Student: The target is an AlpA family transcriptional regulator: MANANLNISVIEKRMLKQTEAADYTGLPVKHFKATCPVQPVEMRPGTILWDKRDLDKWIDAMKEGAEMATQDAILGKL

The starting antibody Fv is: VH: QVQLQESGPGLVKPSQTLSLTCSFSGFSLSTAGVGVGWIRQPSGKGLEWLAHIYWDDDKSYNPSLKSRLTISKDTSKNQVSLKITSVTAADTAVYFCAHRPYYGIAFQYWGQGTLVTVSS VL: DIQMTQSTSSLSASVGDRVTITCRASQSISNFLNWYQQKPGKAVKLLIYHASSLQSGVPSRFSGSGSGTDYTLTISSLQQEDFATYFCQQNFPALFTFGQGTKLEIK

Predicted complex (target, then binder):
Amino acid sequence: MANANLNISVIEKRMLKQTEAADYTGLPVKHFKATCPVQPVEMRPGTILWDKRDLDKWIDAMKEGAEMATQDAILGKL
Amino acid sequence: QVQLQESGPGLVKPSQTLSLTCSFSGFSLSTAGVGVGWIRQPSGKGLEWLAHIYWDDDKSYNPSLKSRLTISKDTSKNQVSLKITSVTAADTAVYFCAHRPYYGIAFQYWGQGTLVTVSS
Amino acid sequence: DIQMTQSTSSLSASVGDRVTITCRASQSISNFLNWYQQKPGKAVKLLIYHASSLQSGVPSRFSGSGSGTDYTLTISSLQQEDFATYFCQQNFPALFTFGQGTKLEIK
């Protein structure tokens, strides 16, 4: 079996278009618009993009809120 | 400072079309994420969301009223409009427009409202 | 469609009281719940967003809590200026729905 050495230089997108940002969060675009408070950046005139790092911060905050809600439910049964 | 002002006909006869205009300052509908919604309140009753429009012309309607509602915007005039067809006495209310400064945000700034009465 | 229910339409309390106003969603709304104050002759004011976050300029005696389907607005020490009607509102997943409102009257 021959191994191929494939050197691929890929620049991962950090700045996402609206549809890509919604997909990154796992939400349909309409849900993303209703619930995600991350402000986009205008990189150039007419170019509106979302920073993955800001989306990550929002996702992390939601995980914290969901974790707190779980703790409240457990404590409420005590 | 963000300001919104509703204008409308005051009095409308049953079966006619009600047309409302929200004129605003301190923000633009060319700004990504911005949205404007319409909410109404019949006398002595609660708030009812009607419609919403985003900066990119994406629109949402209250499902129970959707067939009678049309929301539109004129970005250059800083205006958002709402039409309600086939009005009845049940459409008598104070009508508010309200601003959401970007996605996910609550209705942060509201107009003072305009009263519309549907009467024969 | 998500229904928002404020089971208490009117509530009477005295200055200094701790007041709790409740709101129930017909399904889980994942803390996408906002609270508003309406006073006669004044613009509607946002108090709390995302269930528990205090809007800038709102006194710290206001707080929000809850999760899933059940949410509360608490005023820890009622003031005369808190006489108003209070509404909850959801923005999950894509629409906006208000509760019926709770009118807070001072005894």
């Amino acid at each position: 079996m021959a191994n191929a050495n494939l050197n691929i230089s890929v620049i991962e997108k950090r700045m996402l278009k609206q549809t890509e940002a919604a997909d990154y969060t796992g939400l349909p675009v309409k849900h993303f618009k209703a619930t995600c408070p991350v402000q986009p950046v205008e990189m150039r005139p007419g170019t509106i993009l979302w920073d993955k790092r800001d989306l990550d911060k929002w996702i992390d905050a939601m995980k914290e809120g969901a974790e707190m809600a779980t703790q409240d439910a457990i404590l409420g049964k005590l | 400072q963000v300001q919104l002002q509703e204008s409308g006909p005051g009095l409308v006869k049953p079966s006619q079309t009600l047309s409302l205009t929200c004129s605003f300052s301190g923000f633009s509908l060319s700004t990504a994420g911005v949205g404007v919604g319409w909410i109404r309140q019949p006398s002595g009753k609660g708030l009812e969301w009607l419609a919403h429009i985003y900066w990119d012309d994406d629109k949402s309607y209250n499902p129970s009223l959707k067939s009678r509602l049309t929301i539109s915007k004129d970005t250059s005039k800083n205006q958002v409009s709402l039409k309600i067809t086939s009005v009845t006495a049940a459409d008598t209310a104070v009508y508010f427009c309200a601003h959401r400064p970007y996605y996910g945000i609550a209705f942060q700034y509201w107009g003072q409202g305009t009263l519309v009465t549907v009467s024969s | 469609d998500i229904q928002m229910t404020q089971s208490t339409s009117s509530l009477s309390a005295s200055v200094g009281d701790r007041v709790t106003i409740t709101c129930r969603a017909s399904q889980s709304i994942s803390n996408f719940l906002n609270w508003y104050q309406q006073k006669p002759g004044k613009a509607v004011k946002l108090l709390i967003y995302h269930a528990s976050s205090l809007q800038s300029g709102v006194p710290s005696r206001f707080s929000g809590s809850g999760s899933g389907t059940d949410y509360t607005l608490t005023i820890s020490s009622l003031q005369q200026e808190d006489f108003a009607t209070y509404f909850c509102q959801q923005n999950f997943p894509a629409l906006f729905t208000f509760g019926q409102g709770t009118k807070l009257e001072i005894k």

Tutor: Every structure and effect on binding here is a prediction model's presumably reasonable guess, and none is measured.

Student: Numbering the heavy chain (HC) and light chain (LC) each sequentially, what does LC A94Y do? The alanine, in CDR-L3, rests against target K30.

Tutor: Predicted affinity is higher, so this design becomes the baseline. The tyrosine keeps target K30 and also reaches H31, probably because its ring covers more of that helix than a methyl group can. Elsewhere, LC H50 meets target M68, while HC Y54 loses a hydrogen bond to the target's K33 backbone.

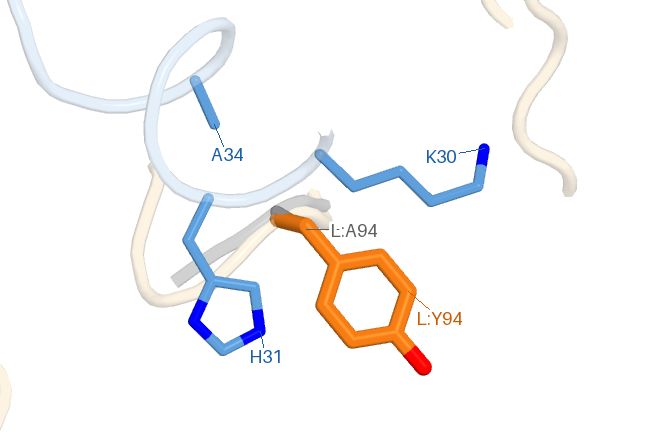
LC A94Y, with the old side chain gray, the new one orange, and target K30, H31 and A34 blue. The close-ups each come from a single predicted structure, whose polar contacts are dashed; the discussion ignores those that don't recur across predictions.

Student: HC R100, in CDR-H3, only grazes target K33 and A34 in this baseline. What about HC R100L?

Tutor: Predicted affinity is far lower, and the arginine stays. The leucine design has no reliable placement on the target. Arginine can donate hydrogen bonds to backbone carbonyls, as it does to target A34 in the starting design, and losing that ability may be the cost.

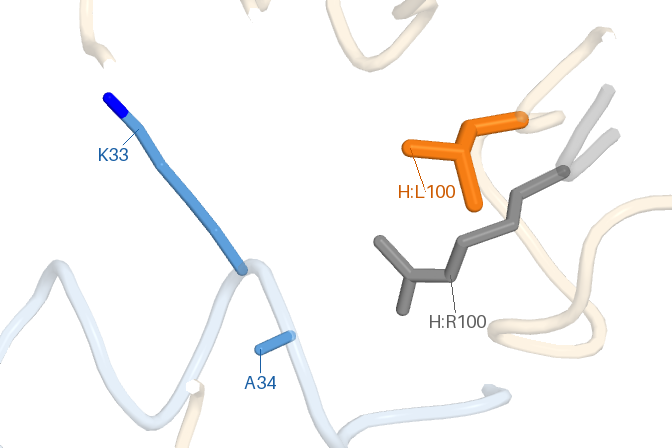
HC R100L beside target K33 and A34.

Student: LC N91, in CDR-L3, hydrogen-bonds to the backbone of target A34. How does LC N91D fare?

Tutor: It has much lower predicted affinity and is set aside. No dependable complex emerges. Aspartate is about the same size, but it replaces a hydrogen-bond donor with a negative charge, probably a poor partner for a backbone carbonyl.

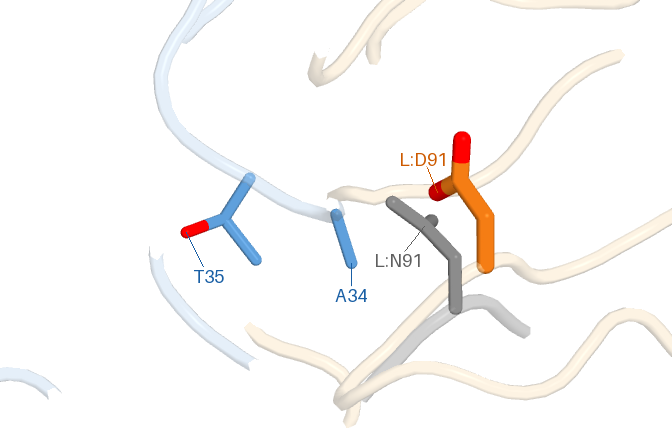
LC N91D with target A34 and T35.

Student: And HC Y102G? That CDR-H3 tyrosine lies against target P37, Q39 and Q71.

Tutor: Predicted affinity rises, and the substitution joins the baseline. Glycine only brushes target Q39, but HC R100 gains a hydrogen bond to the target's K33 backbone, and the backbone of HC Y103 gains one to target Q39. Removing the ring may let the loop settle so that its neighbours fit better.

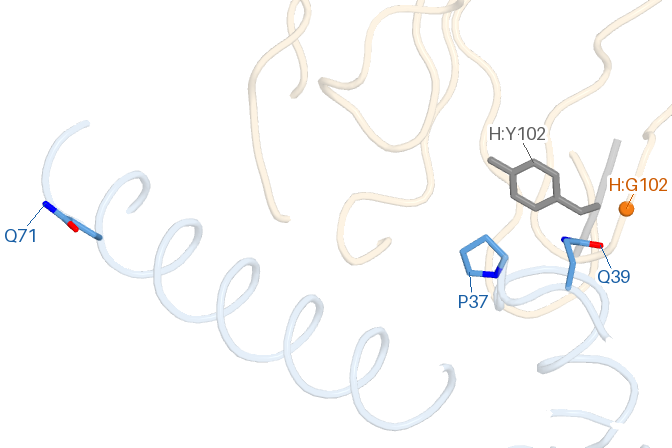
HC Y102G near target P37, Q39 and Q71.

Student: LC Y94 covers target K30 and H31. What happens with LC Y94G?

Tutor: Predicted affinity is lower, so the tyrosine remains. Glycine makes only glancing contact with target K30 and A34. Since both alanine and glycine trail tyrosine, a side chain large enough to span target K30 and H31 seems useful here.

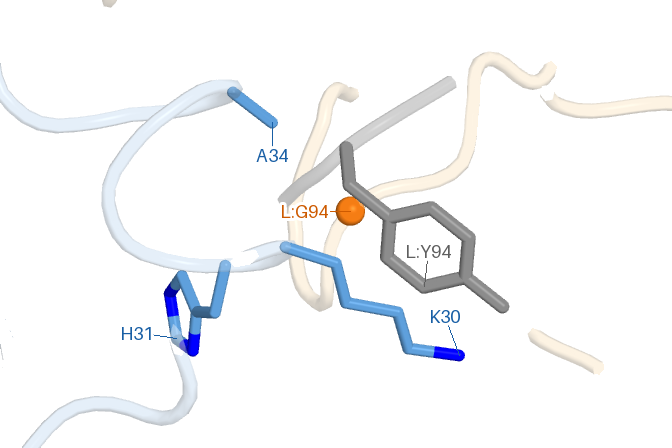
LC Y94G alongside target K30, H31 and A34.

Student: HC G104, in CDR-H3, shares a backbone-to-backbone hydrogen bond with target K33. What does HC G104R give?

Tutor: A large drop in predicted affinity, leaving the baseline as it is. The binding arrangement becomes uncertain. That bond requires the two main chains to come close, which probably leaves no room for arginine.

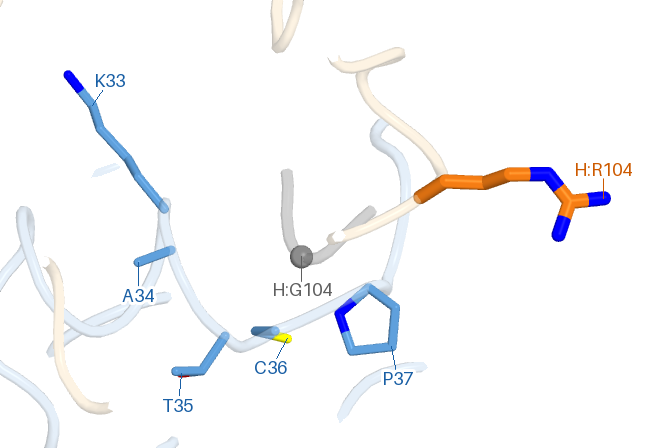
HC G104R laid onto the earlier design's pose, with target K33, A34, T35, C36 and P37.

Student: What does LC N91D do now that the baseline carries HC Y102G? The asparagine still bonds to the backbone of target A34.

Tutor: Predicted affinity is lower here too, and asparagine is kept. This time there is a complex to inspect: aspartate loses the bond and only skims target A34 and T35, while HC R100 loses its bond to target K33. HC Y54, W55 and S60 gain contacts, but these apparently cannot make up for the missing donor.

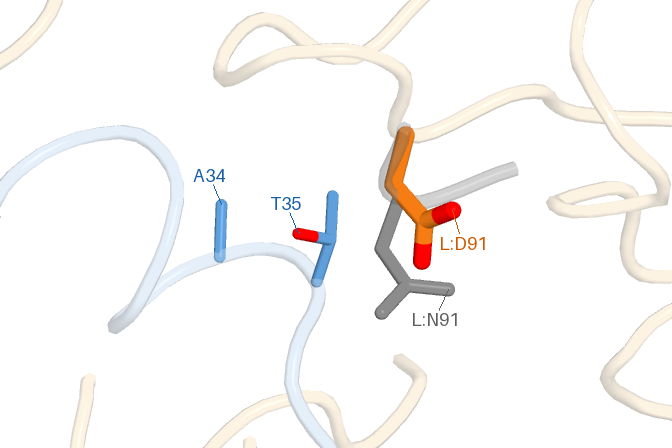
LC N91D next to target A34 and T35.

Student: How about HC G104P, at the glycine whose backbone pairs with target K33?

Tutor: That design is far lower in predicted affinity and is dropped. The binder shifts, leaving proline in faint contact with target Q71. HC Y103 moves from target Q18 to Q39 and Q71, and HC R100 switches its bond from target K33 to A34. Proline lacks a backbone NH and restricts the loop's shape, and either could disrupt the pairing.

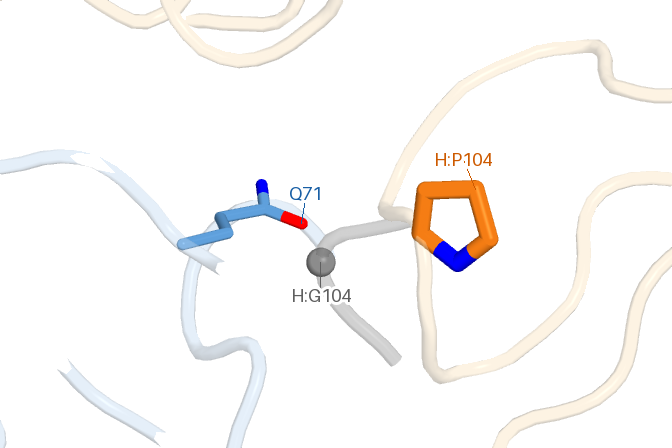
HC G104P near target Q71, with the old binder laid onto the new pose.

Student: LC S30, in CDR-L1, just brushes target M62. What comes of LC S30I?

Tutor: Predicted affinity is about the same, so serine stays. Isoleucine makes no lasting contact with the target, which suggests that extra hydrophobic surface has little to meet at this edge of the interface.

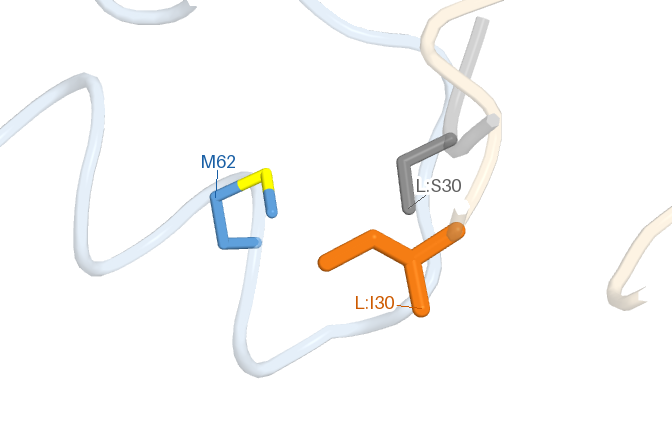
LC S30I with target M62.

Student: HC Y103, in CDR-H3, nestles against target Q18, F32, K33 and W50. It hydrogen-bonds to target Q18 and, through its backbone, to Q39. What about HC Y103E?

Tutor: Predicted affinity falls sharply, and the baseline keeps tyrosine. There is no trustworthy arrangement from which to read new contacts. A shorter, charged glutamate presumably cannot replace a ring lying among aromatic residues, even with a lysine nearby.

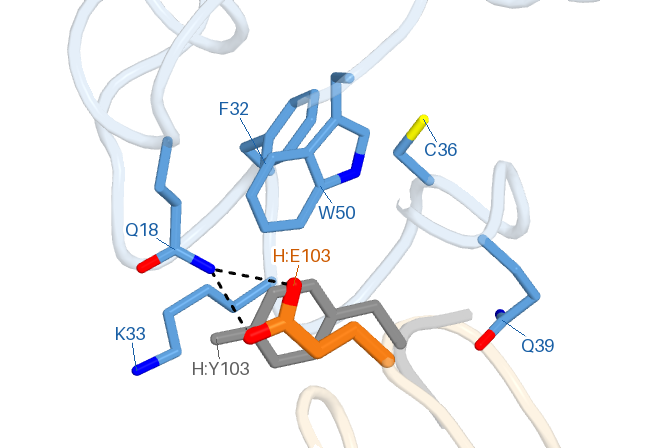
HC Y103E among target Q18, F32, K33, C36, Q39 and W50.

Student: What does HC G104I do to the design, where glycine has the main-chain bond to target K33?

Tutor: It makes predicted affinity much lower and is not carried forward. The binder repositions, and the new isoleucine finds no stable contact. HC Y103 loses target Q18, HC R100 trades target K33 for A34, and HC I105 meets target T35 and P37. Taken with arginine and proline, this suggests that the close approach depends on glycine's small size or backbone freedom.

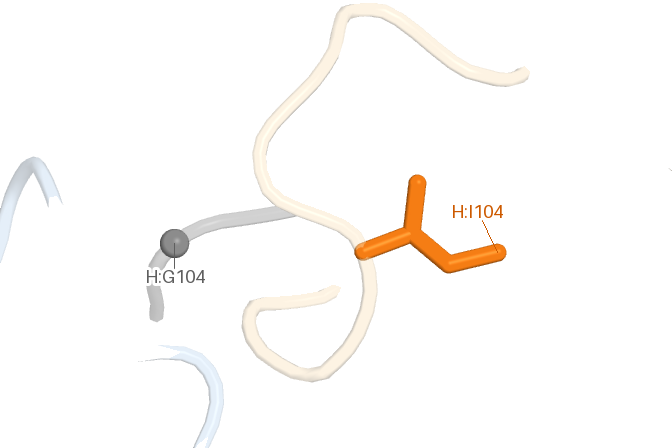
HC G104I, with the old binder laid onto the new pose and no target residue near enough to draw.

Student: LC P93, in CDR-L3, sits against target H31. How does LC P93Y compare?

Tutor: Its predicted affinity is higher, making it the new baseline. Tyrosine also sits against target H31, so the contacts alone don't explain the gain. An aromatic ring may fit the histidine better, or replacing proline may relax the loop.

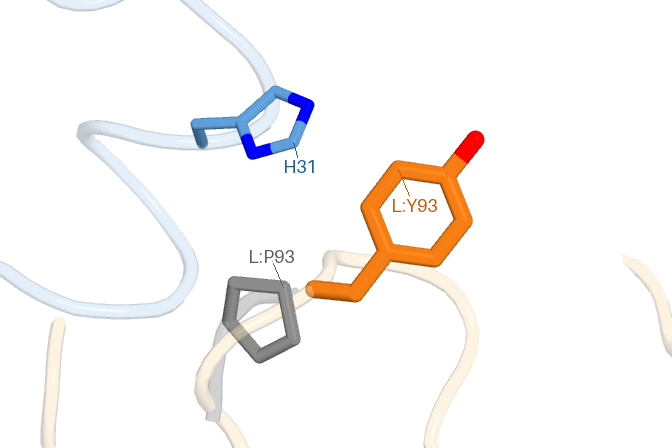
LC P93Y beside target H31.

Student: HC K59, in CDR-H2, uses its backbone to hydrogen-bond to target K30. What follows from HC K59T?

Tutor: Essentially no change in predicted affinity, and lysine is retained. Threonine makes the same bond. Because the contact comes from the main chain, the side chain seems to matter little.

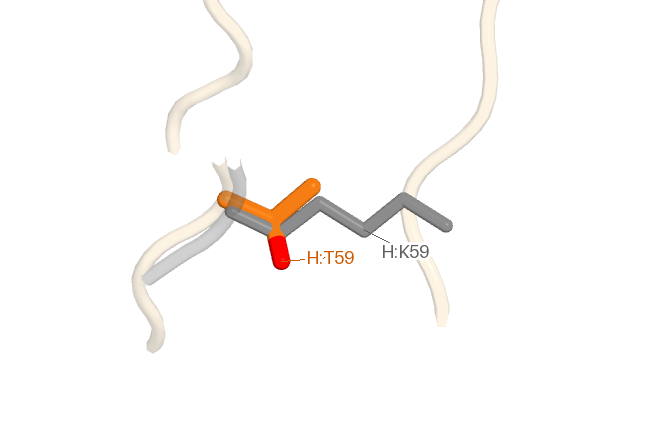
HC K59T, with no target residue close enough to be shown.

Student: And LC Y49L? This framework tyrosine touches target T70.

Tutor: Predicted affinity holds roughly level, so the baseline stands. Leucine has no persistent target contact, and HC Y54 loses its bond to the target's K33 backbone. The tyrosine's contact probably contributes little.

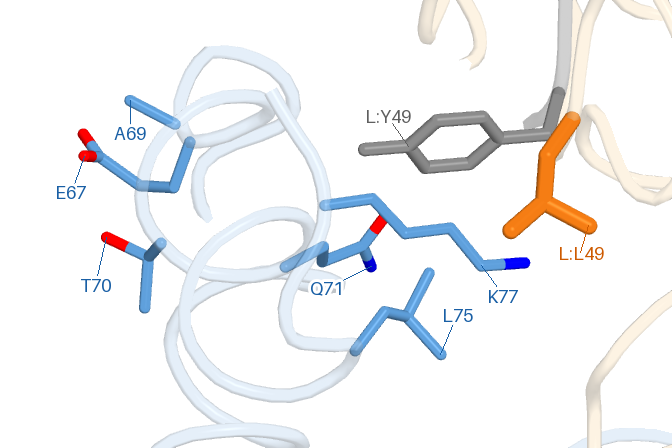
LC Y49L with target E67, A69, T70, Q71, L75 and K77.

Student: HC Y103 still bonds to target Q18 and lies against Q18, F32, K33 and W50. What is the effect of HC Y103G?

Tutor: Far lower predicted affinity, so tyrosine stays. Glycine only skims the target from K33 to P37, and HC R100 loses its bond to target K33, although HC W55 gains contact there. As with glutamate, the likely cost is losing the ring's packing together with its hydrogen bond.

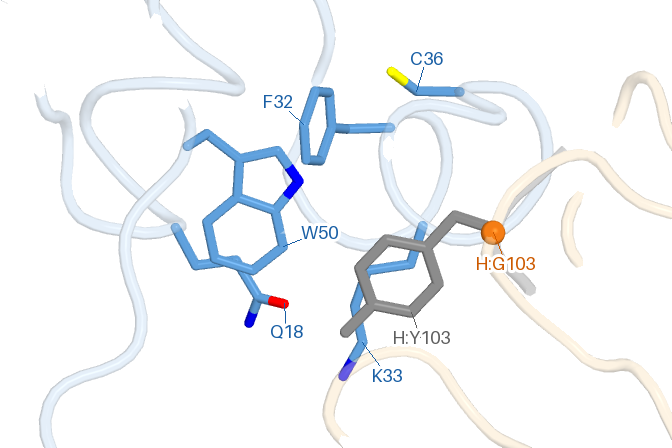
HC Y103G amid target Q18, F32, K33, C36 and W50.

Student: What about LC Y49I, at the framework position that contacts target T70?

Tutor: Predicted affinity is about unchanged, and the substitution is not adopted. Isoleucine touches target Q71 instead. HC Y103 meets target P40, HC G104 gains a backbone bond with target C36, and HC I105 reaches target I74. The added contacts bring no clear benefit, and with the leucine result this suggests a tolerant position.

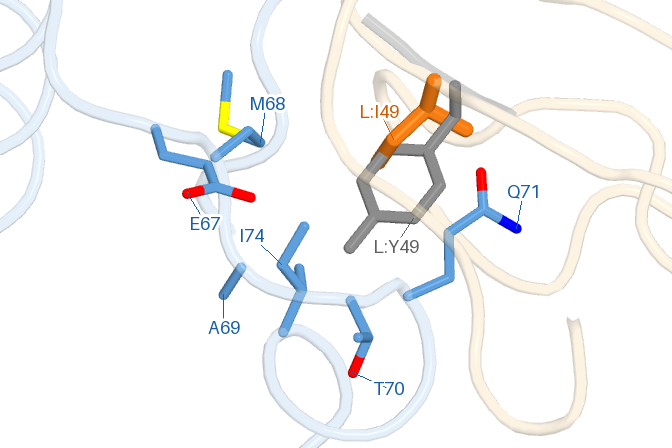
LC Y49I near target E67, M68, A69, T70, Q71 and I74.

Student: HC D58, in CDR-H2, forms salt bridges with target K30 and K33. How does HC D58Y turn out?

Tutor: Predicted affinity is much lower, and aspartate remains. The design cannot be placed reliably on the target. A bulky, neutral tyrosine cannot balance the two lysines' positive charges, which probably explains the loss.

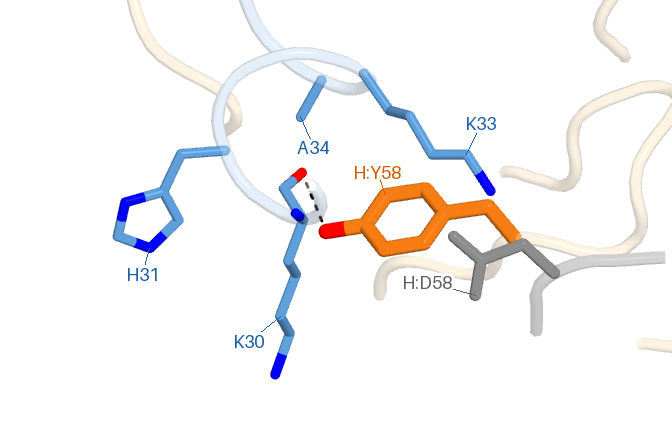
HC D58Y with target K30, H31, K33 and A34.

Student: Which design ranks highest overall?

Tutor: The one carrying LC A94Y, HC Y102G and LC P93Y, whose predicted affinity is far higher than the starting design's: VH: QVQLQESGPGLVKPSQTLSLTCSFSGFSLSTAGVGVGWIRQPSGKGLEWLAHIYWDDDKSYNPSLKSRLTISKDTSKNQVSLKITSVTAADTAVYFCAHRPGYGIAFQYWGQGTLVTVSS VL: DIQMTQSTSSLSASVGDRVTITCRASQSISNFLNWYQQKPGKAVKLLIYHASSLQSGVPSRFSGSGSGTDYTLTISSLQQEDFATYFCQQNFYYLFTFGQGTKLEIK

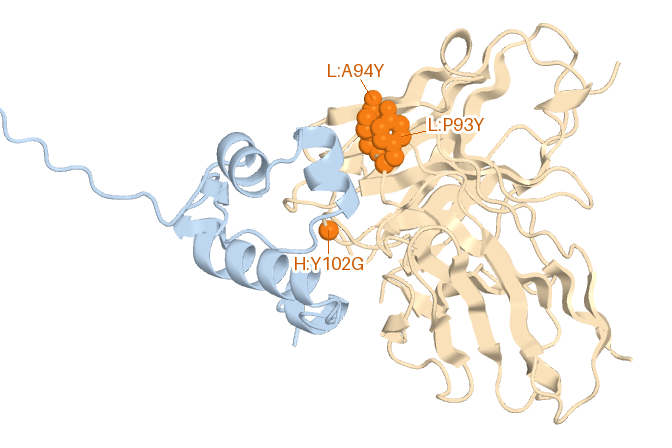
The whole final complex, with the target pale blue, the binder pale orange and the side chains that differ from the start as orange spheres.

Student: What does this target want from a binder?

Tutor: The predictions favor a close fit around the target's helical stretch from K30 to T35. Its lysines pair with acidic side chains at HC D58 and HC D56, though only the former is varied here. Its backbone suits hydrogen-bond donors at HC R100 and LC N91, along with a glycine at HC 104 that can approach main chain to main chain.

They also favor tyrosine at HC 103, against target Q18, F32, K33 and W50, and tyrosines at LC 93 and 94 over target H31, the latter also covering K30. At HC 102, glycine does better than tyrosine despite touching less. LC 30, LC 49 and HC 59 appear indifferent to the substitutions tried.

The changes to avoid for predicted affinity are replacing the glycine at HC 104, removing the ring at HC 103, giving up the negative charge at HC 58, and taking the donors away from HC 100 or LC 91.